Designing a minibinder against the ribonuclease VapC

The binder covers a surface of the bacterial ribonuclease VapC made of helices, neighbouring loops and a little strand, where exposed leucines lie among charged side chains. The binder is a helical protein of 89 residues. All structures and binding effects described here are computed, and none has been measured.

Target sequence: MKLKLLADSSVWIEHLRKADDELSRALGAKQIYVHQAVIGELACGTLARRAEVLTRLMHLSELPDATFGELLALIDRRKLWGRGLSWVDVQLLGAALLAGAKVWTHDRPLRRVAQELGVDYEGPD

Starting binder sequence: SNDLSESEKIFLAALKGLLNGEVSSEELFEAISSFFGISLEEFFDIFGDVALDAIVRQGAKTLKDNGVDVDKDVLKEKLKAKGITPELN

Computed backbone of the complex, before any changes:
């Protein structure tokens, strides 16, 4: 089974601050996908070499979004409200579920929900 | 492009078999579960009433990306006939 990794902003920010050997290897293996919502979230922050970074992110492979109705169903049925998740986090979870991908994050609330849904990436040993 | 993972290849083959009447319910269930990376039961638990439409949308996209254009209503009915349904069939 081909591993598809959908990294959130926390993973991208760490890599951009200091090149991450794990992320670099996954990029070279074409395992890393980006979500437009994460690009948008990063674009709202302070980025060194902003235009270059955003251009590179826009060239990465994307996974299709879950529909608004699918995301609302996910929130309601799994009781995801009030758990410290942003709308971006929910979009990542939905995209991962629909694409057979795994969510890669340093954010504890998002990691916990991804674990509960069976879509977390635990990383290498 | 046709850069498919193992699970995507299995899913595509199962969908083509579904269209031709040459796939078992068991093969289809396994292919769908392998594609999403979670059991079909879990998928329906997560998405409820919209789960079937989500499967139809991903199946139609997979077929179209590989040169097979199918009516989503036809695909949906074939999936239902194989037991891919909400909790209330």
């Amino acid at each position: 089974m081909k591993l598809k990794l959908l990294a959130d902003s926390s993973v991208w920010i760490e890599h951009l601050r200091k090149a991450d050997d794990e992320l670099s290897r996954a990029l070279g293996a074409k395992q890393i996908y980006v979500h437009q919502a994460v690009i948008g979230e990063l674009a709202c922050g302070t980025l060194a070499r902003r235009a270059e970074v955003l251009t590179r992110l826009m060239h990465l492979s994307e996974l299709p979004d879950a529909t608004f109705g699918e995301l609302l169903a996910l929130i309601d049925r799994r009781k995801l409200w009030g758990r410290g998740l942003s709308w971006v986090d929910v979009q990542l979870l939905g995209a991962a579920l629909l694409a057979g991908a795994k969510v890669w994050t340093h954010d504890r609330p998002l990691r916990r929900v991804a674990q509960e849904l069976g879509v977390d990436y635990e990383g290498p040993d | 492009s046709n850069d498919l993972s193992e699970s995507e290849k299995i899913f595509l083959a199962a969908l083509k078999g579904l269209l031709n009447g040459e796939v078992s319910s068991e093969e289809l269930f396994e292919a769908i579960s392998s594609f999403f990376g979670i059991s079909l039961e879990e998928f329906f638990d997560i998405f409820g009433d919209v789960a079937l439409d989500a499967i139809v949308r991903q199946g139609a996209k997979t077929l179209k990306d590989n040169g097979v254009d199918v009516d989503k209503d036809v695909l949906k009915e074939k999936l239902k006939a194989k037991g891919i349904t909400p909790e209330l069939n």

At the start, binder F36, F43, I46 and F47 cover a patch formed by target L97, L98 and L117. Around it, salt bridges join binder E8 to target K4, binder E42 and D45 to target R78, and binder R57 to target E70. Each trial edits the reference, the best design so far, and is compared with it.

Trial 1 changes S to T at position 5, F to Y at position 44 and R to I at position 57. Predicted affinity falls sharply, and the binder has no reliable placement on the target. In the reference, binder S5 and F44 only graze target K2 and R77, respectively, while R57, in the fourth helix, pairs with target E70. Isoleucine cannot form that salt bridge, which makes it a suspect, but the effects of the three edits cannot be separated.

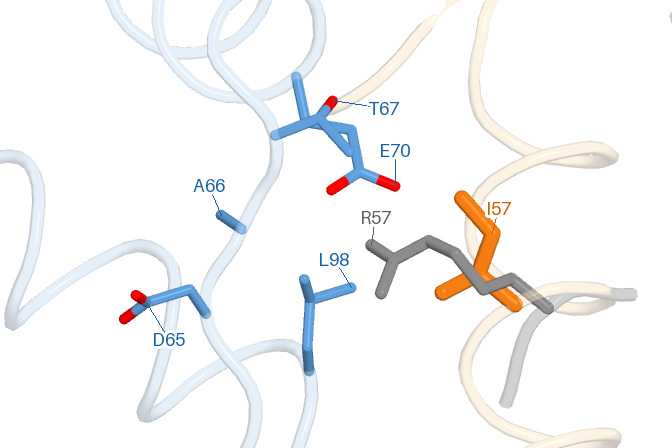
R to I at binder position 57 near target D65, T67 and E70, with the old side chain gray, the new one orange and target residues blue. Each close-up shows one of several predicted models, with close polar atoms joined by dashes; the text goes by what most predictions agree on, which may be fewer bonds.

Trial 2 combines F to I at position 43 with R to Q at position 57. The result is a much poorer predicted binder, again without a dependable pose. Binder F43, in the third helix, rests on target L98, and isoleucine offers less surface than the ring. Glutamine can form hydrogen bonds but has no charge to match target E70. Either loss could matter.

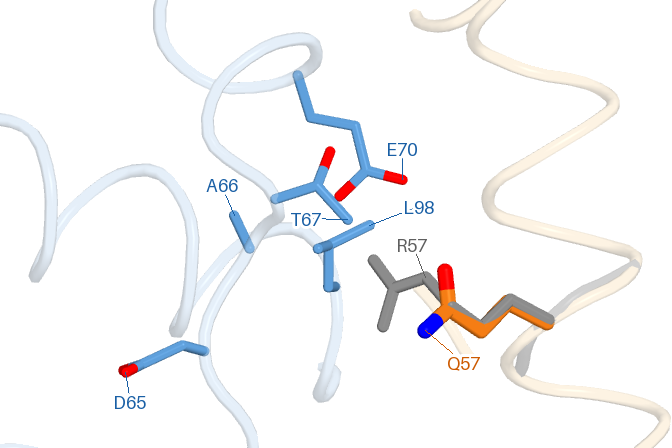
R to Q at position 57 near target D65, T67 and E70, with the variant laid onto the earlier design's pose.

Trial 3 changes S to L at position 34, and predicted affinity is essentially unchanged. Both side chains, in the binder's second helix, merely brush target M1. A larger hydrophobic residue seems to add little when it has so little to lie against. The starting design remains the reference.

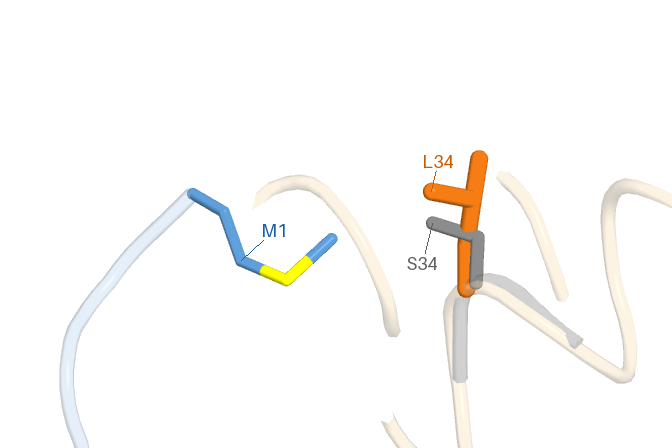
S to L at position 34, beside target M1.

In trial 4, Q to M at position 58 is predicted to improve binding. The glutamine, in the fourth helix, hardly reaches target P64 and L98, whereas methionine packs against both, and binder K61 now settles against P64 too. A flexible nonpolar side chain probably suits proline and leucine better than an amide does, since neither side chain offers a hydrogen bond. M58 is carried forward.

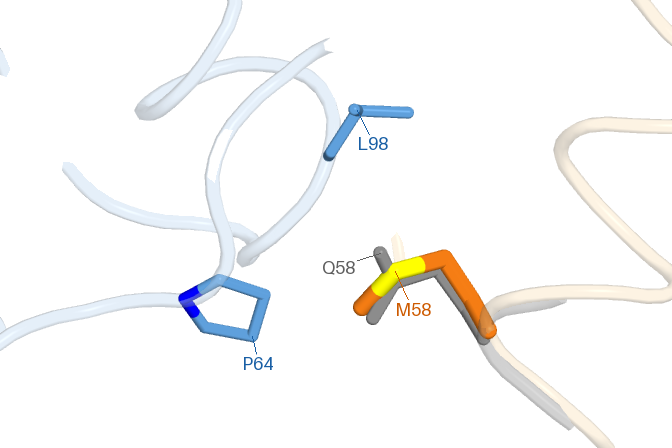
Q to M at position 58, with target P64 and L98.

Trial 5 changes D to E at position 3, S to T at position 5 and E to D at position 8. This design comes out ahead in the prediction. Binder E3 lightly touches target K2, where aspartate had no steady contact. Binder S5 lay against target K2 alone, and threonine, with its extra methyl group, also reaches target K4. D8, in the first helix, keeps the salt bridge to K4 with a shorter side chain. The binder's N-terminal segment may fit these lysines more snugly, though no single edit can take the credit. All three enter the reference.

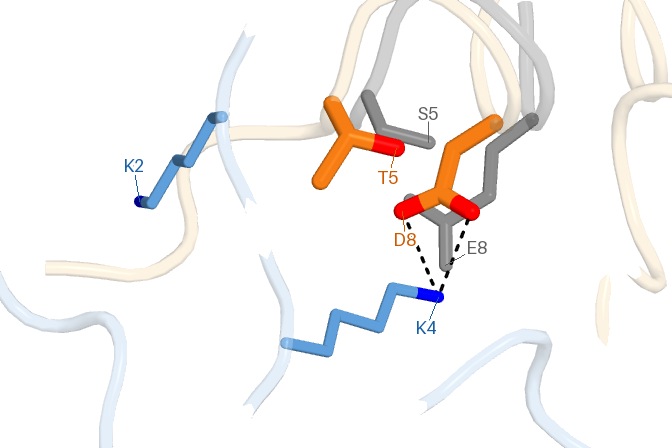
S to T at position 5 and E to D at position 8, with target K2 and K4.

Trial 6 makes the edits T to D at position 5, D to L at position 8 and K to Y at position 61. Together they are predicted to impair binding severely. Binder D5 still lies against target K2 but loses K4, and L8 trades the salt bridge with K4 for glancing contact with target M1 and K4. Tyrosine at 61 sits on target P64 as lysine did. The weakened hold on K4 is the likeliest explanation, although the edits are not tested apart.

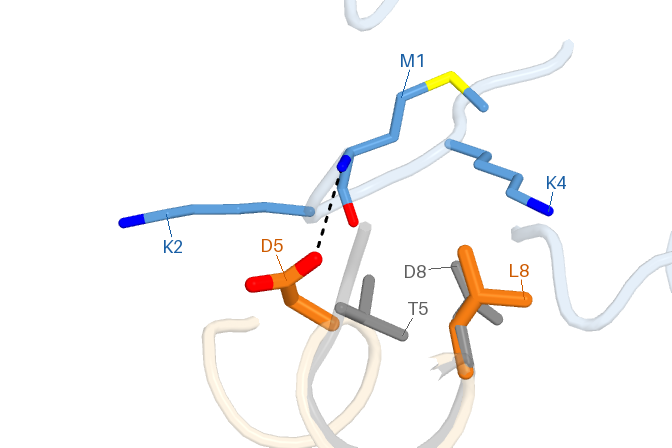
T to D at position 5 and D to L at position 8 near target M1, K2 and K4, with the old binder laid onto the new pose.

With I to E at position 46 in trial 7, predicted affinity drops steeply and no trustworthy pose remains. Binder I46, in the third helix, nestles against target R78, L97 and L117. Glutamate might look like a partner for the arginine, but it would also put a charge against the leucines. The cost of shielding that charge from water, along with the lost packing, probably outweighs any attraction.

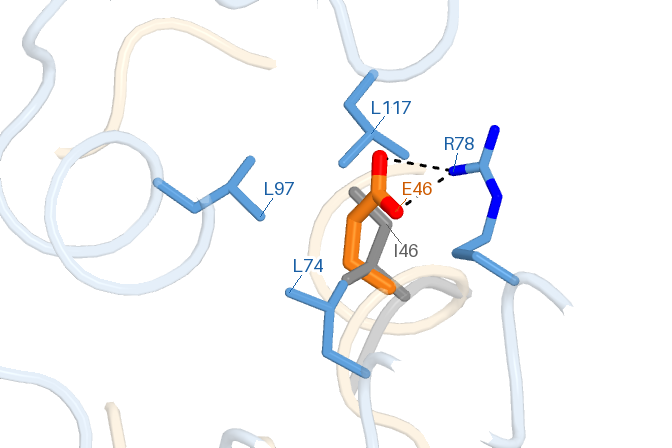
I to E at position 46, among target L74, R78, L97 and L117.

Trial 8 changes E to R at position 3 and yields a poorer predicted binder. The glutamate's light touch on target K2 gives way to no steady contact, and binder T5 loses its packing on target K4. A positive charge near these lysines may push the loop away, so even a peripheral residue can affect its neighbours. E3 stays.

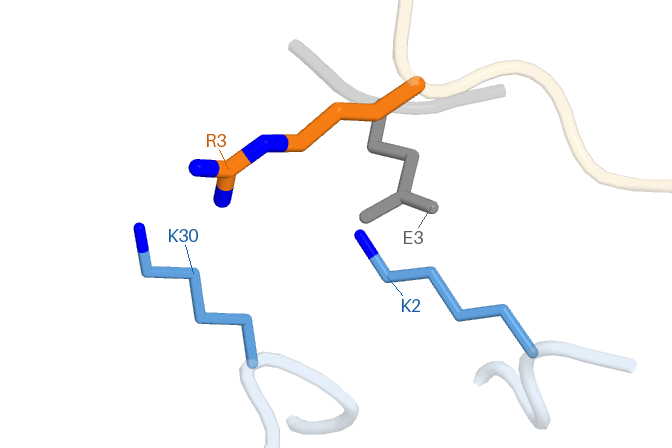
E to R at position 3, near target K2 and K30.

Trial 9 changes F to Y at position 35, F to I at position 43 and R to E at position 57. It comes out far behind in the prediction, with its position on the target uncertain. In the reference, binder F35 skims target K4, L98, A99 and G100, and F43 lies on L98. Binder R57 now hydrogen-bonds to the backbone of target D65 and rests on T67, besides pairing with E70. Glutamate would be expected to repel E70, but the edits to the two rings may also contribute.

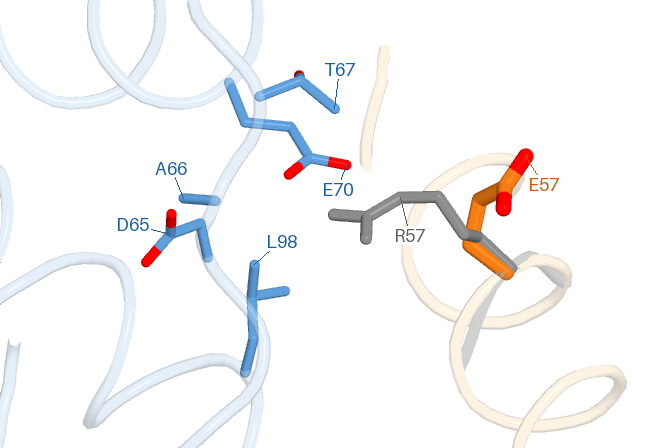
R to E at position 57 near target D65, T67 and E70, with the variant laid onto the earlier design's pose.

In trial 10, L to M at position 4 makes predicted affinity rise. Neither side chain at this loop position touches the target steadily. The new contacts come from binder N2, which gains a hydrogen bond to the backbone of target I32 and packs against target S61. Methionine may let the N-terminal loop settle differently, an indirect effect. M4 joins the reference.

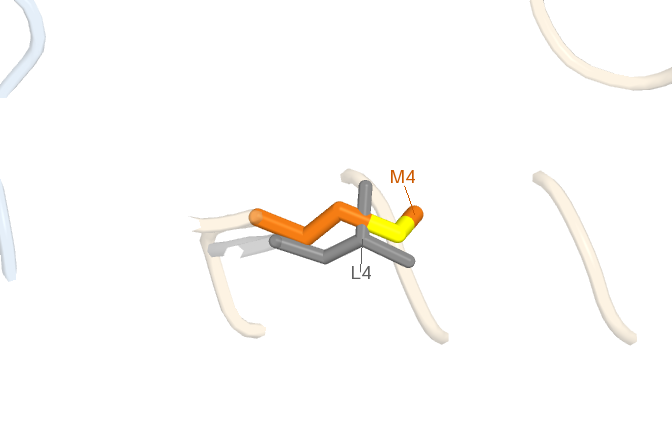
L to M at position 4, with no target residue close enough to be drawn.

Trial 11, D to P at position 8, gives a far poorer predicted binder. The salt bridge to target K4 disappears, and proline makes no steady contact in its place. Binder N2 also loses its hydrogen bonds to the backbone of target K30 and I32, and its packing on K30. Proline removes the charge and restricts the backbone, so it may both release K4 and displace the preceding loop.

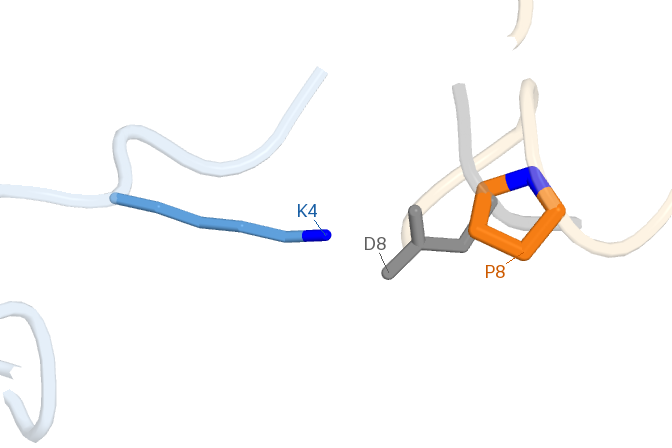
D to P at position 8, with target K4.

Trial 12 pairs I to L at position 32 with I to V at position 84, and the result is a better predicted binder. Neither binder position, one in the second helix and one in a loop, has steady target contact before or after. Binder F35, however, now packs against target A99. A small rearrangement within the binder could be responsible, but the contacts do not show how, or which edit matters. Both are carried forward.

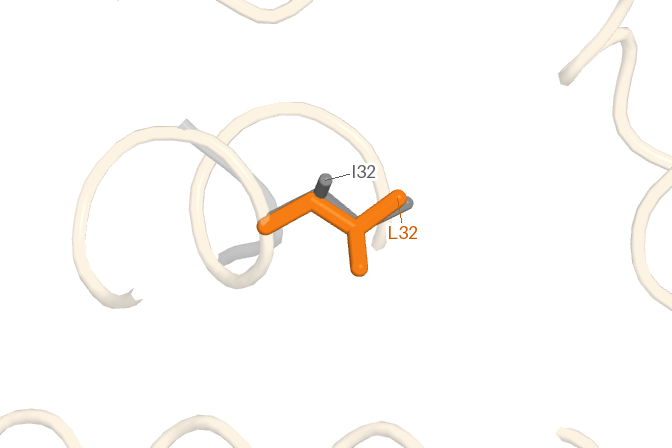
I to L at binder position 32, with no target residue close enough to be drawn.

Trial 13 changes R to L at position 57. Predicted affinity falls a long way, and the binder cannot be placed with confidence. Leucine can supply neither arginine's salt bridge to target E70 nor its hydrogen bond to the backbone of D65, whatever packing it might offer T67. This edit stands alone, so it supports the suspicion that losing R57 hurt in trials 1, 2 and 9.

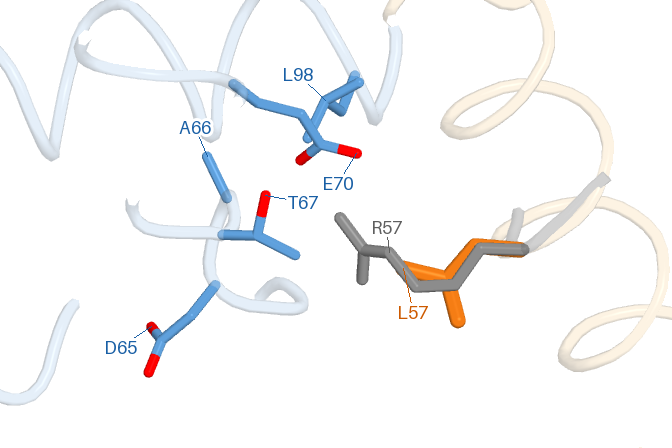
R to L at position 57 near target D65, T67 and E70, with the variant laid onto the earlier design's pose.

Trial 14 changes F to Q at position 35, G to A at position 37 and F to R at position 47. The combination is predicted to impair binding greatly and leaves no convincing pose. In the reference, binder F35 lies on target A99, the loop residue G37 just reaches target K102, and F47, in the third helix, packs against target E70, L97 and L98. Replacing both rings with polar side chains probably strips away nonpolar contact, and the chance for arginine to pair with E70 does not rescue the design. Each edit's share is unknown.

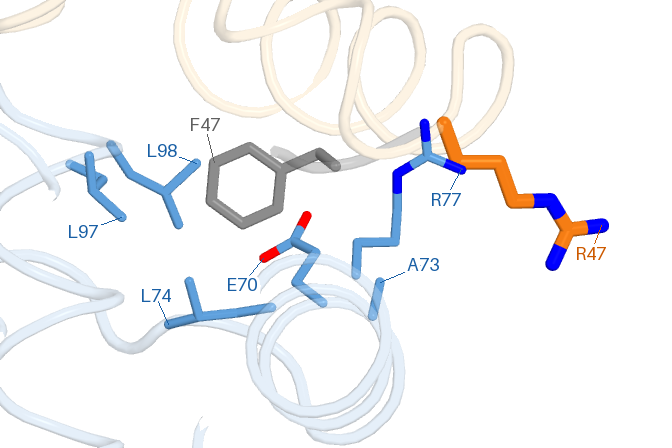
F to R at position 47 near target E70, L97 and L98, with the variant laid onto the earlier design's pose.

In trial 15, F to N at position 47 comes out far behind in the prediction, with no reliable pose. Asparagine is small and polar, and presumably cannot cover target L97 and L98 or lie along E70 as the ring does. Losing F47 alone is enough to undo the modelled complex.

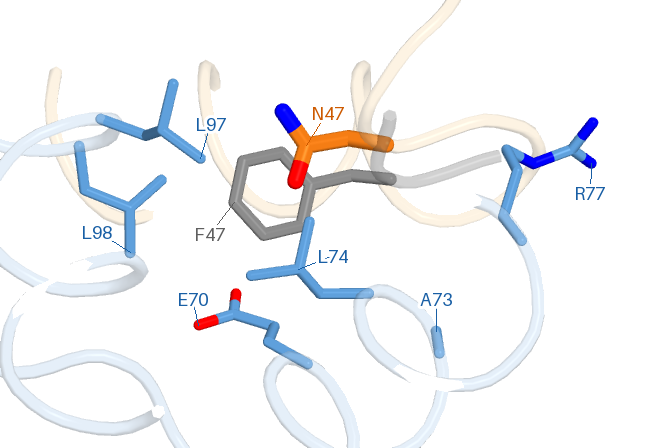
F to N at position 47, near target E70, L97 and L98.

Trial 16 changes F to Y at position 35, F to Q at position 43 and F to N at position 47. Predicted affinity again falls heavily, and the pose is uncertain. The reference's rings cover target A99, L98 and L97, and every replacement adds polarity there. Since N47 has a similar outcome by itself, this trial says little about positions 35 and 43.

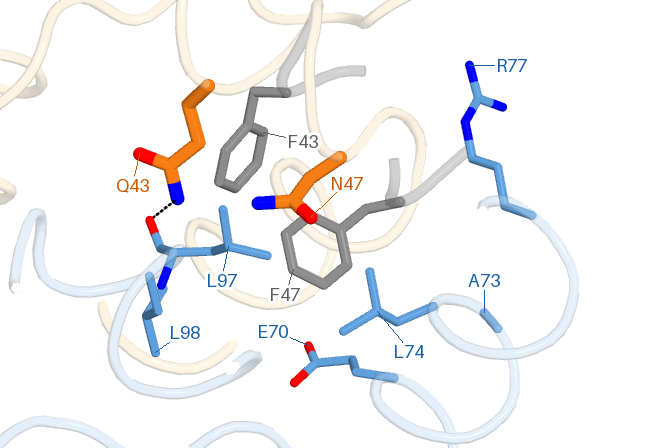
F to N at position 47 and F to Q at position 43, near target E70, L97 and L98.

The best design overall comes from trial 12. It is a far better predicted binder than the start and has a confidently modelled interface. It carries E3, M4, T5, D8, L32, M58 and V84.

Final binder sequence: SNEMTESDKIFLAALKGLLNGEVSSEELFEALSSFFGISLEEFFDIFGDVALDAIVRMGAKTLKDNGVDVDKDVLKEKLKAKGVTPELN

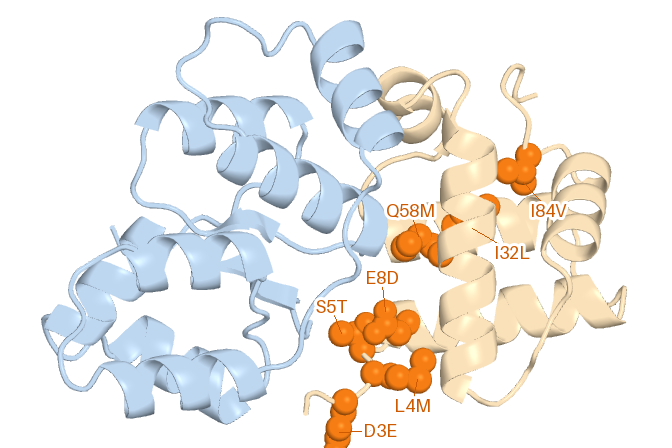
The final complex, with the target pale blue, the binder pale orange and side chains that differ from the start as orange spheres.

The predictions favor a hydrophobic centre over target L97, L98 and L117. Binder I46 and F47 are the best-supported parts of it, and M58 extends it to target P64. Binder F35, F36 and F43 add nonpolar cover on target A99 and L98, though none is tested alone.

Around that centre, the predictions favor complementary charges: arginine at binder position 57 for target E70 and the D65 backbone, and an acidic residue at position 8 for target K4. Binder E42 and D45 pair with target R78 but are untested. At the N-terminus, the favored combination is E3, M4 and T5, with binder N2 hydrogen-bonding to the target backbone. The changes to avoid, on these predictions, are polar or charged side chains at 46 and 47, loss of the arginine at 57, proline at 8 and arginine at 3.